Scientist: The target is a bacterial glyoxalase/fosfomycin resistance/dioxygenase domain-containing protein: MKLHHTAICVDEIQSAVDWYKNLLAFDVEYQDETWALLSFENTRVALVLPSQHPPHLAFEHEGASTFGEMRTHRDGKESIYVRDPFGNAIELLKPTDERERG

The starting binder is an antibody Fv: VH: EVQLVQSGAEVKKPGSSVKVSCKASGYTFTDYAMSWVRQAPGQGLEWMGEILPFYGLSYYAQKFQGRVTITADESTSTAYMELSSLRSEDTAVYYCARVGKLSVRLAYWGQGTLVTVSS VL: NFMLTQPHSVSESPGKTVTISCTRSSGSIRIHSVQWYQQRPGSAPTTVIYRGDKRPSGVPDRFSGSIDSSSNSASLTISGLKTEDEADYYCQSHDMILMSHVFGGGTKLTVL

Modelled complex:
Amino acid sequence: MKLHHTAICVDEIQSAVDWYKNLLAFDVEYQDETWALLSFENTRVALVLPSQHPPHLAFEHEGASTFGEMRTHRDGKESIYVRDPFGNAIELLKPTDERERG
Amino acid sequence: EVQLVQSGAEVKKPGSSVKVSCKASGYTFTDYAMSWVRQAPGQGLEWMGEILPFYGLSYYAQKFQGRVTITADESTSTAYMELSSLRSEDTAVYYCARVGKLSVRLAYWGQGTLVTVSS
Amino acid sequence: NFMLTQPHSVSESPGKTVTISCTRSSGSIRIHSVQWYQQRPGSAPTTVIYRGDKRPSGVPDRFSGSIDSSSNSASLTISGLKTEDEADYYCQSHDMILMSHVFGGGTKLTVL
């Protein structure tokens, strides 16, 4: 099972990306005014706005659809969100095709 | 145009519950958090809680934990706030407010719903 | 988890300038977004400043916001005061740990 990304909330996307670039090494896989996806050797970190997303962990899960109705994001990805008994948000993603990992 | 239209004023007895609705229009309902804020007569603004409708995930101020339930119905683009075990100090105007696209500001506010709790 | 402290009231004459402070009790105000709301009697609040110093469309440029890191405070400044500026003013920030909104206690502005 693969940890796809971790998500943390920030106040402003570009300022956060700039701050992390001075501290860490990564590629910006995606960025717009509402979120960014930072790529590291072993995982991804999503920077999100609290107005739209909670902090969360995202896993590729073969059985994601068994937990309820999958929701389609604006980028076409399908996932479902659950909460652990302590209230943390967990995203279950449909696994990507191995050929797309390139 | 973003619009938030709330249900009408209510008069309630102590110990009962109230459920206030907030119908949203002019935007994609599931893209943004919706907060609930109340204001007792002559008092300041008090945040009660918030829902992220896409996730079905709600956060509550500790003061209201266990008494407030915030829900959303995507099919009608409507958020709800239910407050139970009402007391006279719960007399207030209750607002829904949508967060801004690029900031945590409460950018759009409903008209407010007066809830009066009296014997 | 933090508090925002505002003066209870301020007053000033038409045409003058007033400043309303908002002091954050813990954590740096510089790295956290601060919003200011105006509320006239009987109305819902409206945003006059967001992200410390930005004005929404339609807010007059006589409203300005600033941050002072040394006192850990934000300020709302209203120049060229008009009688219609008489209202209650609230600062607000978001608590990223609790995923909650925190309001200051509010400041009543009187225009004499």

Where do they meet?

Colleague: Let's number each chain sequentially, marking the antibody's heavy and light chains H: and L: and leaving target residues unprefixed. The site centres on the loop from L49 to P55. The heavy chain's second binding loop, CDR-H2, covers P54 and reaches the strand residues R71, H73, Y81 and R83. CDR-H3 meets S51, Q52 and E33, while the light chain lies against P50 and C9 through E12. These structures and binding effects are all predictions, and experiments might show something different.

Scientist: The starting design is our first template. What happens with L:H94F, where the histidine rests against P50?

Colleague: The candidate ranks higher and becomes the template. Phenylalanine also rests against P50, and its nonpolar ring probably suits the proline better than the more polar histidine does.

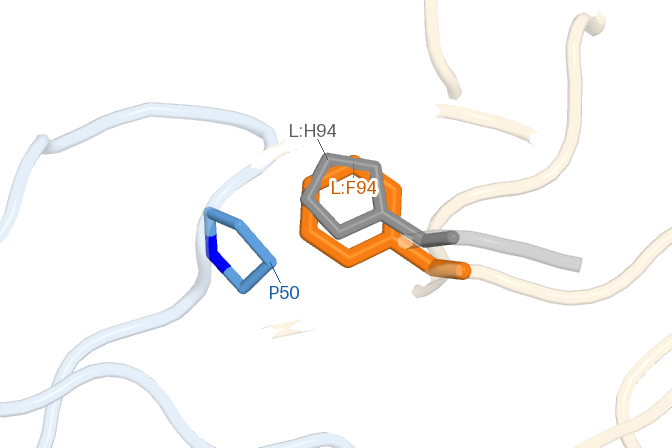
L:H94F beside P50, with the old side chain gray, the new one orange and target residues blue. Only one of the repeated predictions is pictured each time, with dashes for its possible hydrogen bonds; some don't hold up in repeat predictions, and the text doesn't count them.

Scientist: H:L57 touches P54 and R83. Suppose H:L57I comes with L:F94H, restoring histidine against P50?

Colleague: Predicted affinity falls, so the template stays. Isoleucine keeps leucine's partners and adds A89, and histidine still meets P50. Giving up phenylalanine could explain the drop, leaving isoleucine's own effect unknown.

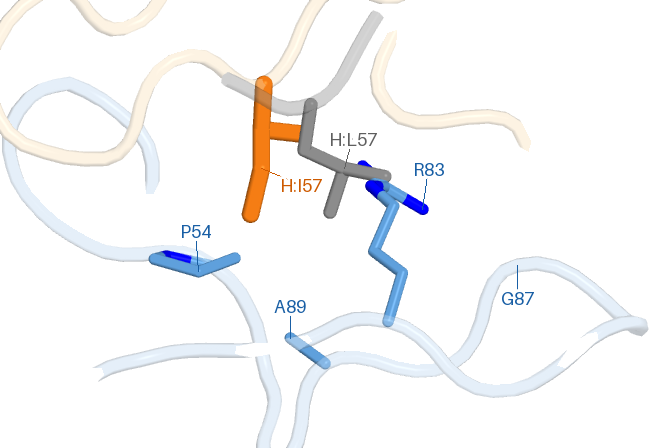
H:L57I with P54, R83, G87 and A89.

Scientist: What about H:L102H with L:M96F? The leucine lies against E33, and the methionine against C9, V10, D11 and P50.

Colleague: Predicted binding is essentially unchanged, and neither replacement is kept. Histidine adds a hydrogen bond to E33, while phenylalanine covers the same residues as methionine. Both effects may be small, or they may cancel.

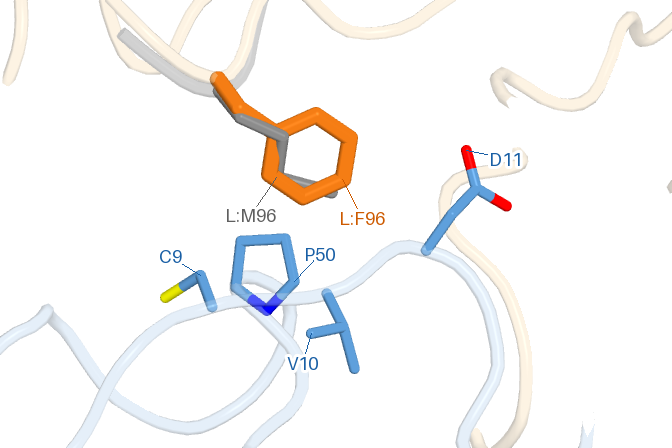
L:M96F with C9, V10, D11 and P50.

Scientist: H:G56 has no consistent contact with the target. How does H:G56A do?

Colleague: It ranks about level, so glycine stays. The alanine's backbone forms a hydrogen bond to R83, but such a bond may gain little if it merely replaces one to water.

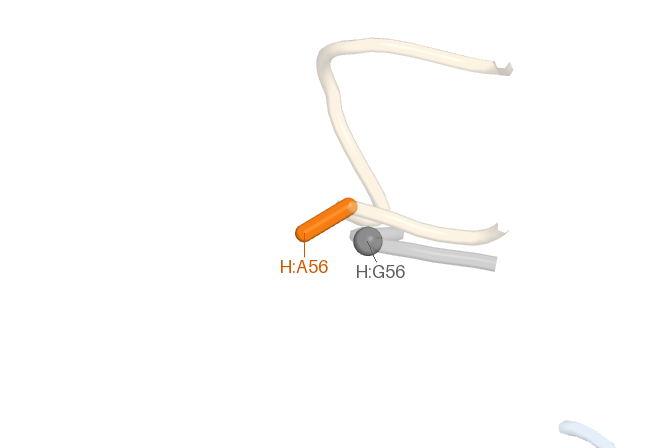
H:G56A, with no target residue near enough to be drawn.

Scientist: And H:F54M, replacing the ring that lies against R71, H73 and Y81?

Colleague: Predicted affinity holds steady, and the template keeps phenylalanine. Methionine retains R71 and Y81 but loses H73. Meanwhile H:T30 gains a hydrogen bond to R71, H:Y32 meets Q52 and H:Y55 reaches A89, which may compensate.

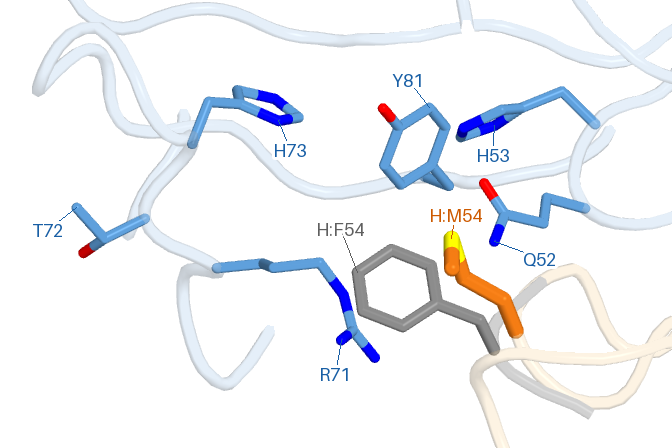
H:F54M with target residues including R71, H73 and Y81.

Scientist: H:L52 sits against Q52 and P54. What does H:L52T do?

Colleague: Predicted binding is reduced, so leucine remains. Threonine only grazes P54 and no longer reaches Q52. It is probably too short and polar to fill the space against this loop.

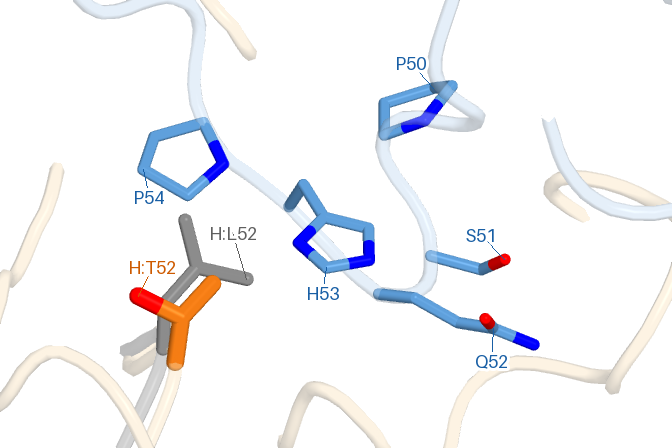
H:L52T beside the target loop from P50 to P54.

Scientist: Consider H:F54R with H:L57N. That changes the ring against R71, H73 and Y81, and the leucine against P54 and R83.

Colleague: That candidate ranks far lower and is dropped. Its placement on the target is too uncertain to describe contacts. Arginine near R71 could cause charge repulsion, and asparagine could sacrifice nonpolar packing, but their effects can't be separated.

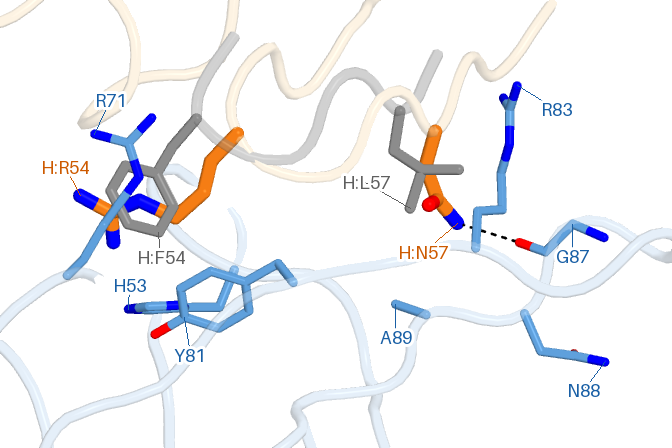
H:F54R and H:L57N with target residues including R71, Y81 and R83.

Scientist: H:T30 just brushes R71. What comes of H:T30D?

Colleague: It is comparable by the score and isn't carried forward. Aspartate does form a salt bridge with R71. The cost of drawing water away from both charges may offset their attraction.

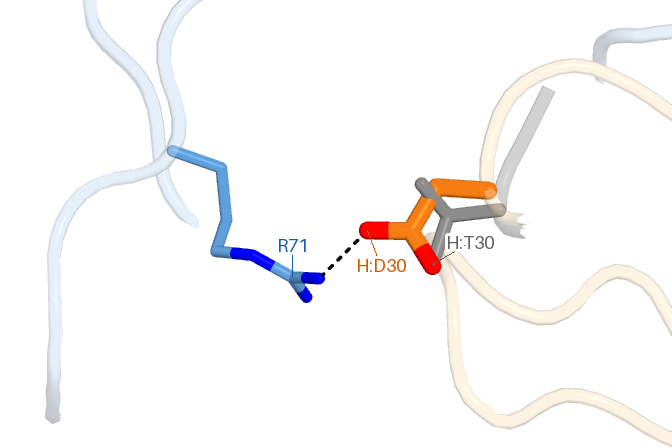
H:T30D beside R71.

Scientist: In CDR-L3, L:M99 touches C9, P50 and P55. How about L:M99H?

Colleague: Predicted affinity falls, and methionine stays. Histidine keeps only P50. Elsewhere, H:L52 loses P54 and H:G100 loses its backbone hydrogen bond to S51. A flexible, nonpolar chain seems to fit this patch better than a rigid, polar ring.

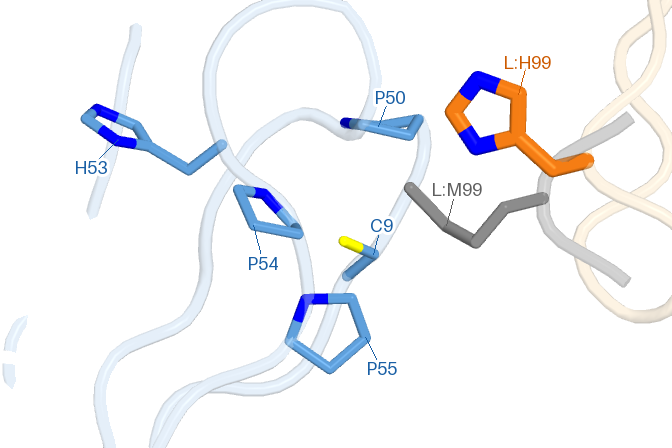
L:M99H with target residues including C9, P50 and P55.

Scientist: What if L:H32M accompanies L:M96K? The histidine hardly reaches D11, while the methionine spans C9, V10, D11 and P50.

Colleague: Predicted binding is improved, and both enter the template. L:M32 settles against D11 and P50, while L:K96 touches only C9. A backbone hydrogen bond to Q52 now comes from H:D31 instead of H:K101, H:V104 eases off P50, and L:M99 loses C9. The new methionine may take over covering P50, though neither replacement can be credited alone.

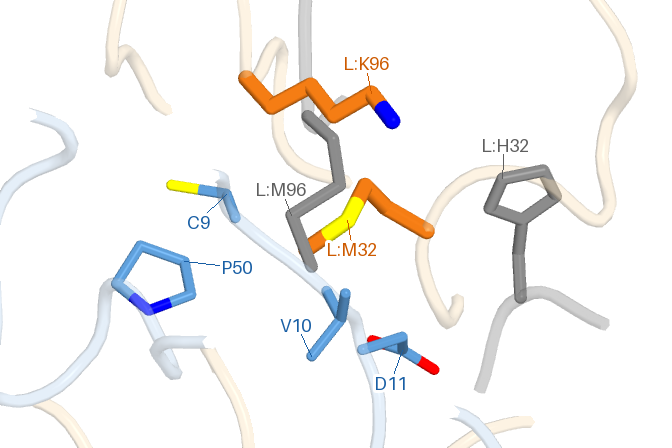
L:H32M and L:M96K with C9, V10, D11 and P50.

Scientist: With H:V104 now only skimming P50, what does H:V104L give?

Colleague: A candidate that is superior by the score, and our new template. Leucine presses against P50 and S51, probably because its extra length closes a gap. H:K101 also gains contact with Q52, although H:L52 loses that residue and H:A33 loses its backbone hydrogen bond with S51.

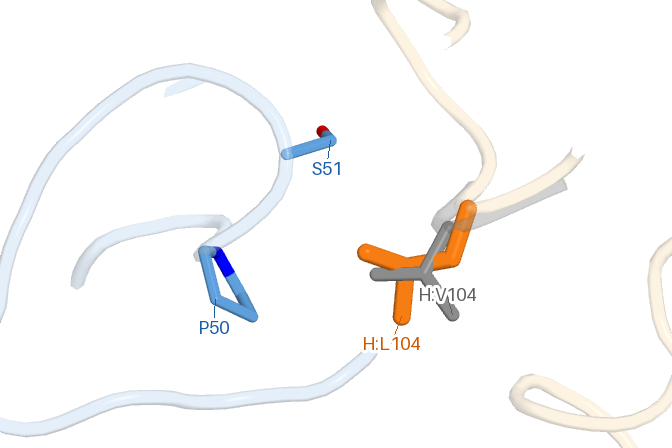
H:V104L beside P50 and S51.

Scientist: L:K96 touches C9. What happens with L:K96I?

Colleague: It ranks lower, so lysine is retained. Isoleucine touches C9 and V10, L:S33 gains a backbone hydrogen bond to D11, and L:M99 regains C9. However, H:L57 loses Y81, H:Y59 loses R83 and H:V99 loses S51. A closer light-chain fit may come at the heavy chain's expense.

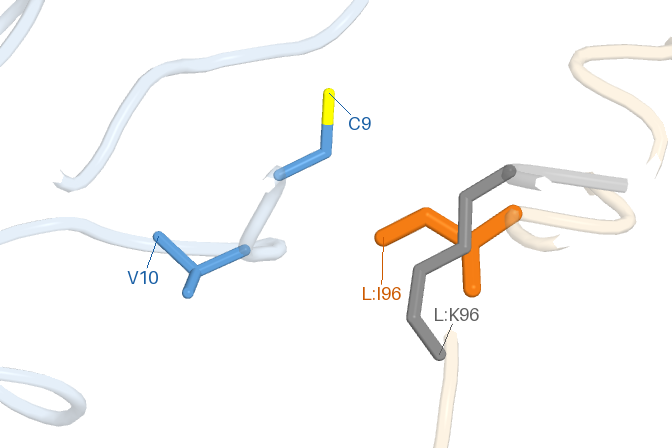
L:K96I beside C9 and V10.

Scientist: H:Y55 hydrogen-bonds to H53 and lies against it, P54 and Y81. What about H:Y55S?

Colleague: Predicted binding is about unchanged, and the template keeps tyrosine. Serine retains only Y81, while H:L57 loses P54, H:V99 loses S51 and H:K101 loses a salt bridge with E33. Neighbours may make up for this, since H:P53 now meets Q52, H:F54 meets H53 and H:Y59 meets P54.

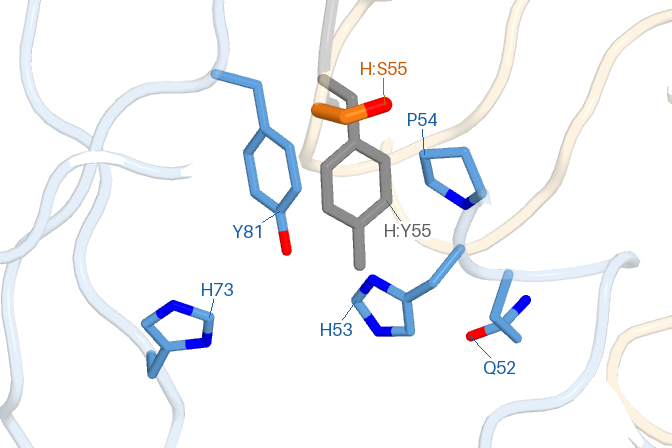
H:Y55S with target residues including H53, P54 and Y81.

Scientist: Besides that salt bridge, H:K101 touches T34 and Q52, bonds to S51 through its backbone, and sits near the positive R74. What does reversing its charge with H:K101E do?

Colleague: The candidate ranks about the same and isn't adopted. Glutamate has just a backbone hydrogen bond to Q52, which H:D31 gives up. H:A33 and L:S33 gain backbone bonds to S51 and D11, among other shifts. Lost attraction to E33 may be balanced by these gains and by less repulsion from R74.

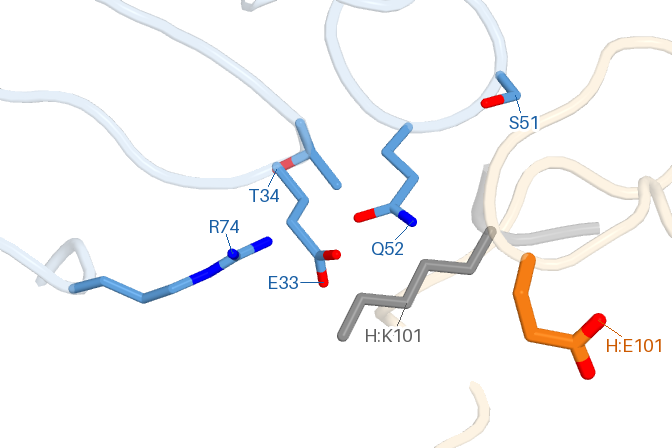
H:K101E with E33, T34, S51, Q52 and R74.

Scientist: H:P53 makes only glancing contact with R71. How does H:P53I fare?

Colleague: Predicted affinity rises, and isoleucine joins the template. It too scarcely reaches R71, so the contacts don't explain the gain. Removing proline's backbone constraint might let CDR-H2 sit more comfortably.

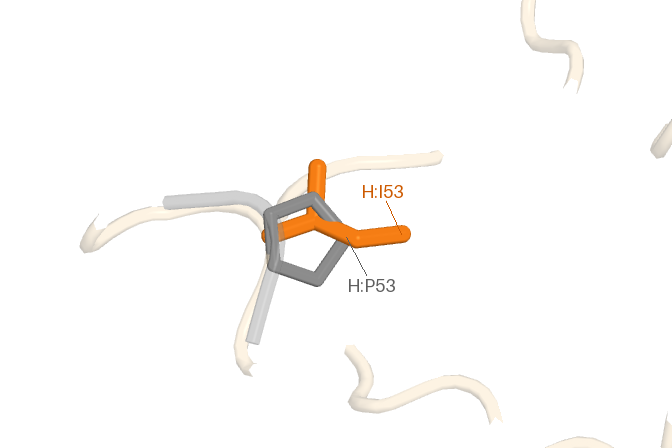
H:P53I, with no target residue close enough to be shown.

Scientist: Now take H:F54M with H:K101P. The phenylalanine touches R71 and H73, the lysine touches T34 and Q52, and their backbones bond to R71 and S51 respectively.

Colleague: The pair is far inferior by the score, so the template stands. Methionine only brushes R71 and H73, and proline makes no lasting contact. Proline restricts the backbone and lacks an amide hydrogen, so it may distort CDR-H3. H:F54M alone is neutral on an earlier template, which points toward proline without isolating it.

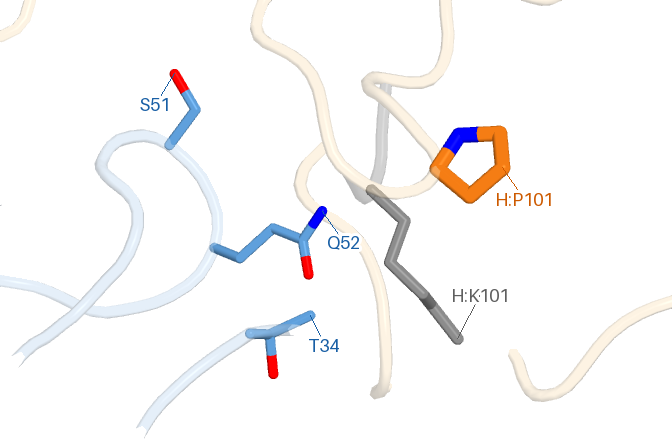
H:K101P beside T34, S51 and Q52.

Scientist: And H:K101E on this template, where lysine has those same contacts with T34, S51 and Q52?

Colleague: Here predicted binding is reduced, and lysine stays. Glutamate hardly reaches T34 or Q52. H:E50, H:G100 and L:S33 gain hydrogen bonds, but H:D31 loses its bond to Q52, H:Y55 loses H73 and H:L57 loses Y81. Since this replacement is neutral before H:P53I, its effect seems to depend on how the neighbouring loop sits.

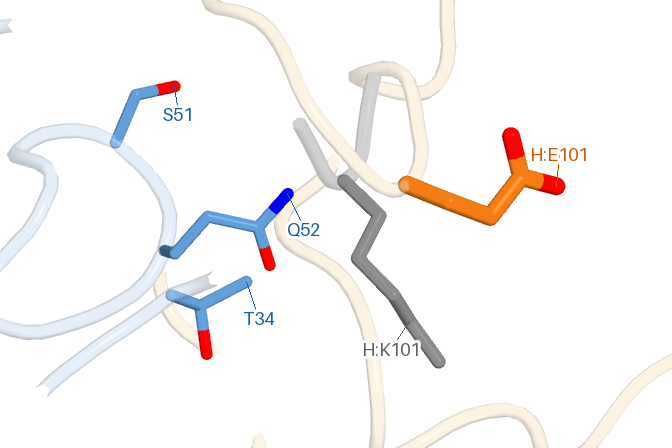
H:K101E beside T34, S51 and Q52.

Scientist: Which design is best overall?

Colleague: The one carrying H:P53I, H:V104L, L:H32M, L:H94F and L:M96K. It ranks far higher than the start, and its interface is predicted with confidence: VH: EVQLVQSGAEVKKPGSSVKVSCKASGYTFTDYAMSWVRQAPGQGLEWMGEILIFYGLSYYAQKFQGRVTITADESTSTAYMELSSLRSEDTAVYYCARVGKLSLRLAYWGQGTLVTVSS VL: NFMLTQPHSVSESPGKTVTISCTRSSGSIRIMSVQWYQQRPGSAPTTVIYRGDKRPSGVPDRFSGSIDSSSNSASLTISGLKTEDEADYYCQSFDKILMSHVFGGGTKLTVL

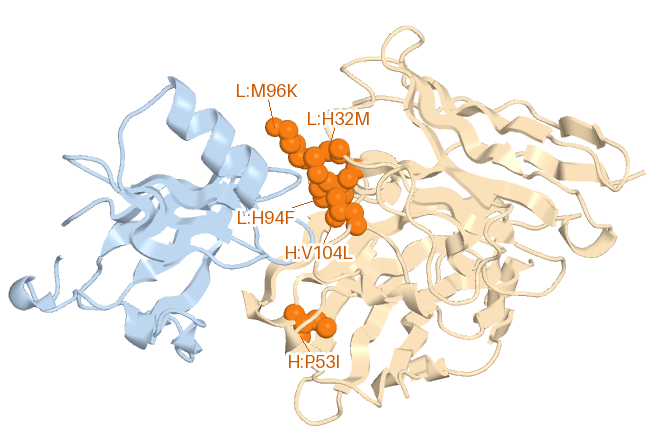
The whole final complex, with the target pale blue, the binder pale orange and side chains that differ from the start as orange spheres.

Scientist: So what does this target want from a binder?

Colleague: The predictions favor nonpolar side chains around its loop prolines: L:F94, L:M32, L:M99 and H:L104 around P50, with H:L52 and H:L57 against P54. H:F54 and H:Y55 extend the interface toward R71, H73 and Y81, although each ring can be replaced singly with little predicted change. Charged partners flank this core, with H:E74 meeting R71 and L:R51 meeting D11, though no candidate tests them.

The predictions also prefer isoleucine to proline at H:53, lysine to isoleucine at L:96, and, in the final setting, lysine at H:101. They argue against threonine at H:52, histidine at L:94 or L:99, and especially H:F54R paired with H:L57N or H:F54M paired with H:K101P. An added hydrogen bond or salt bridge is not enough by itself to raise predicted affinity here, and close nonpolar packing around P50 is the better guide.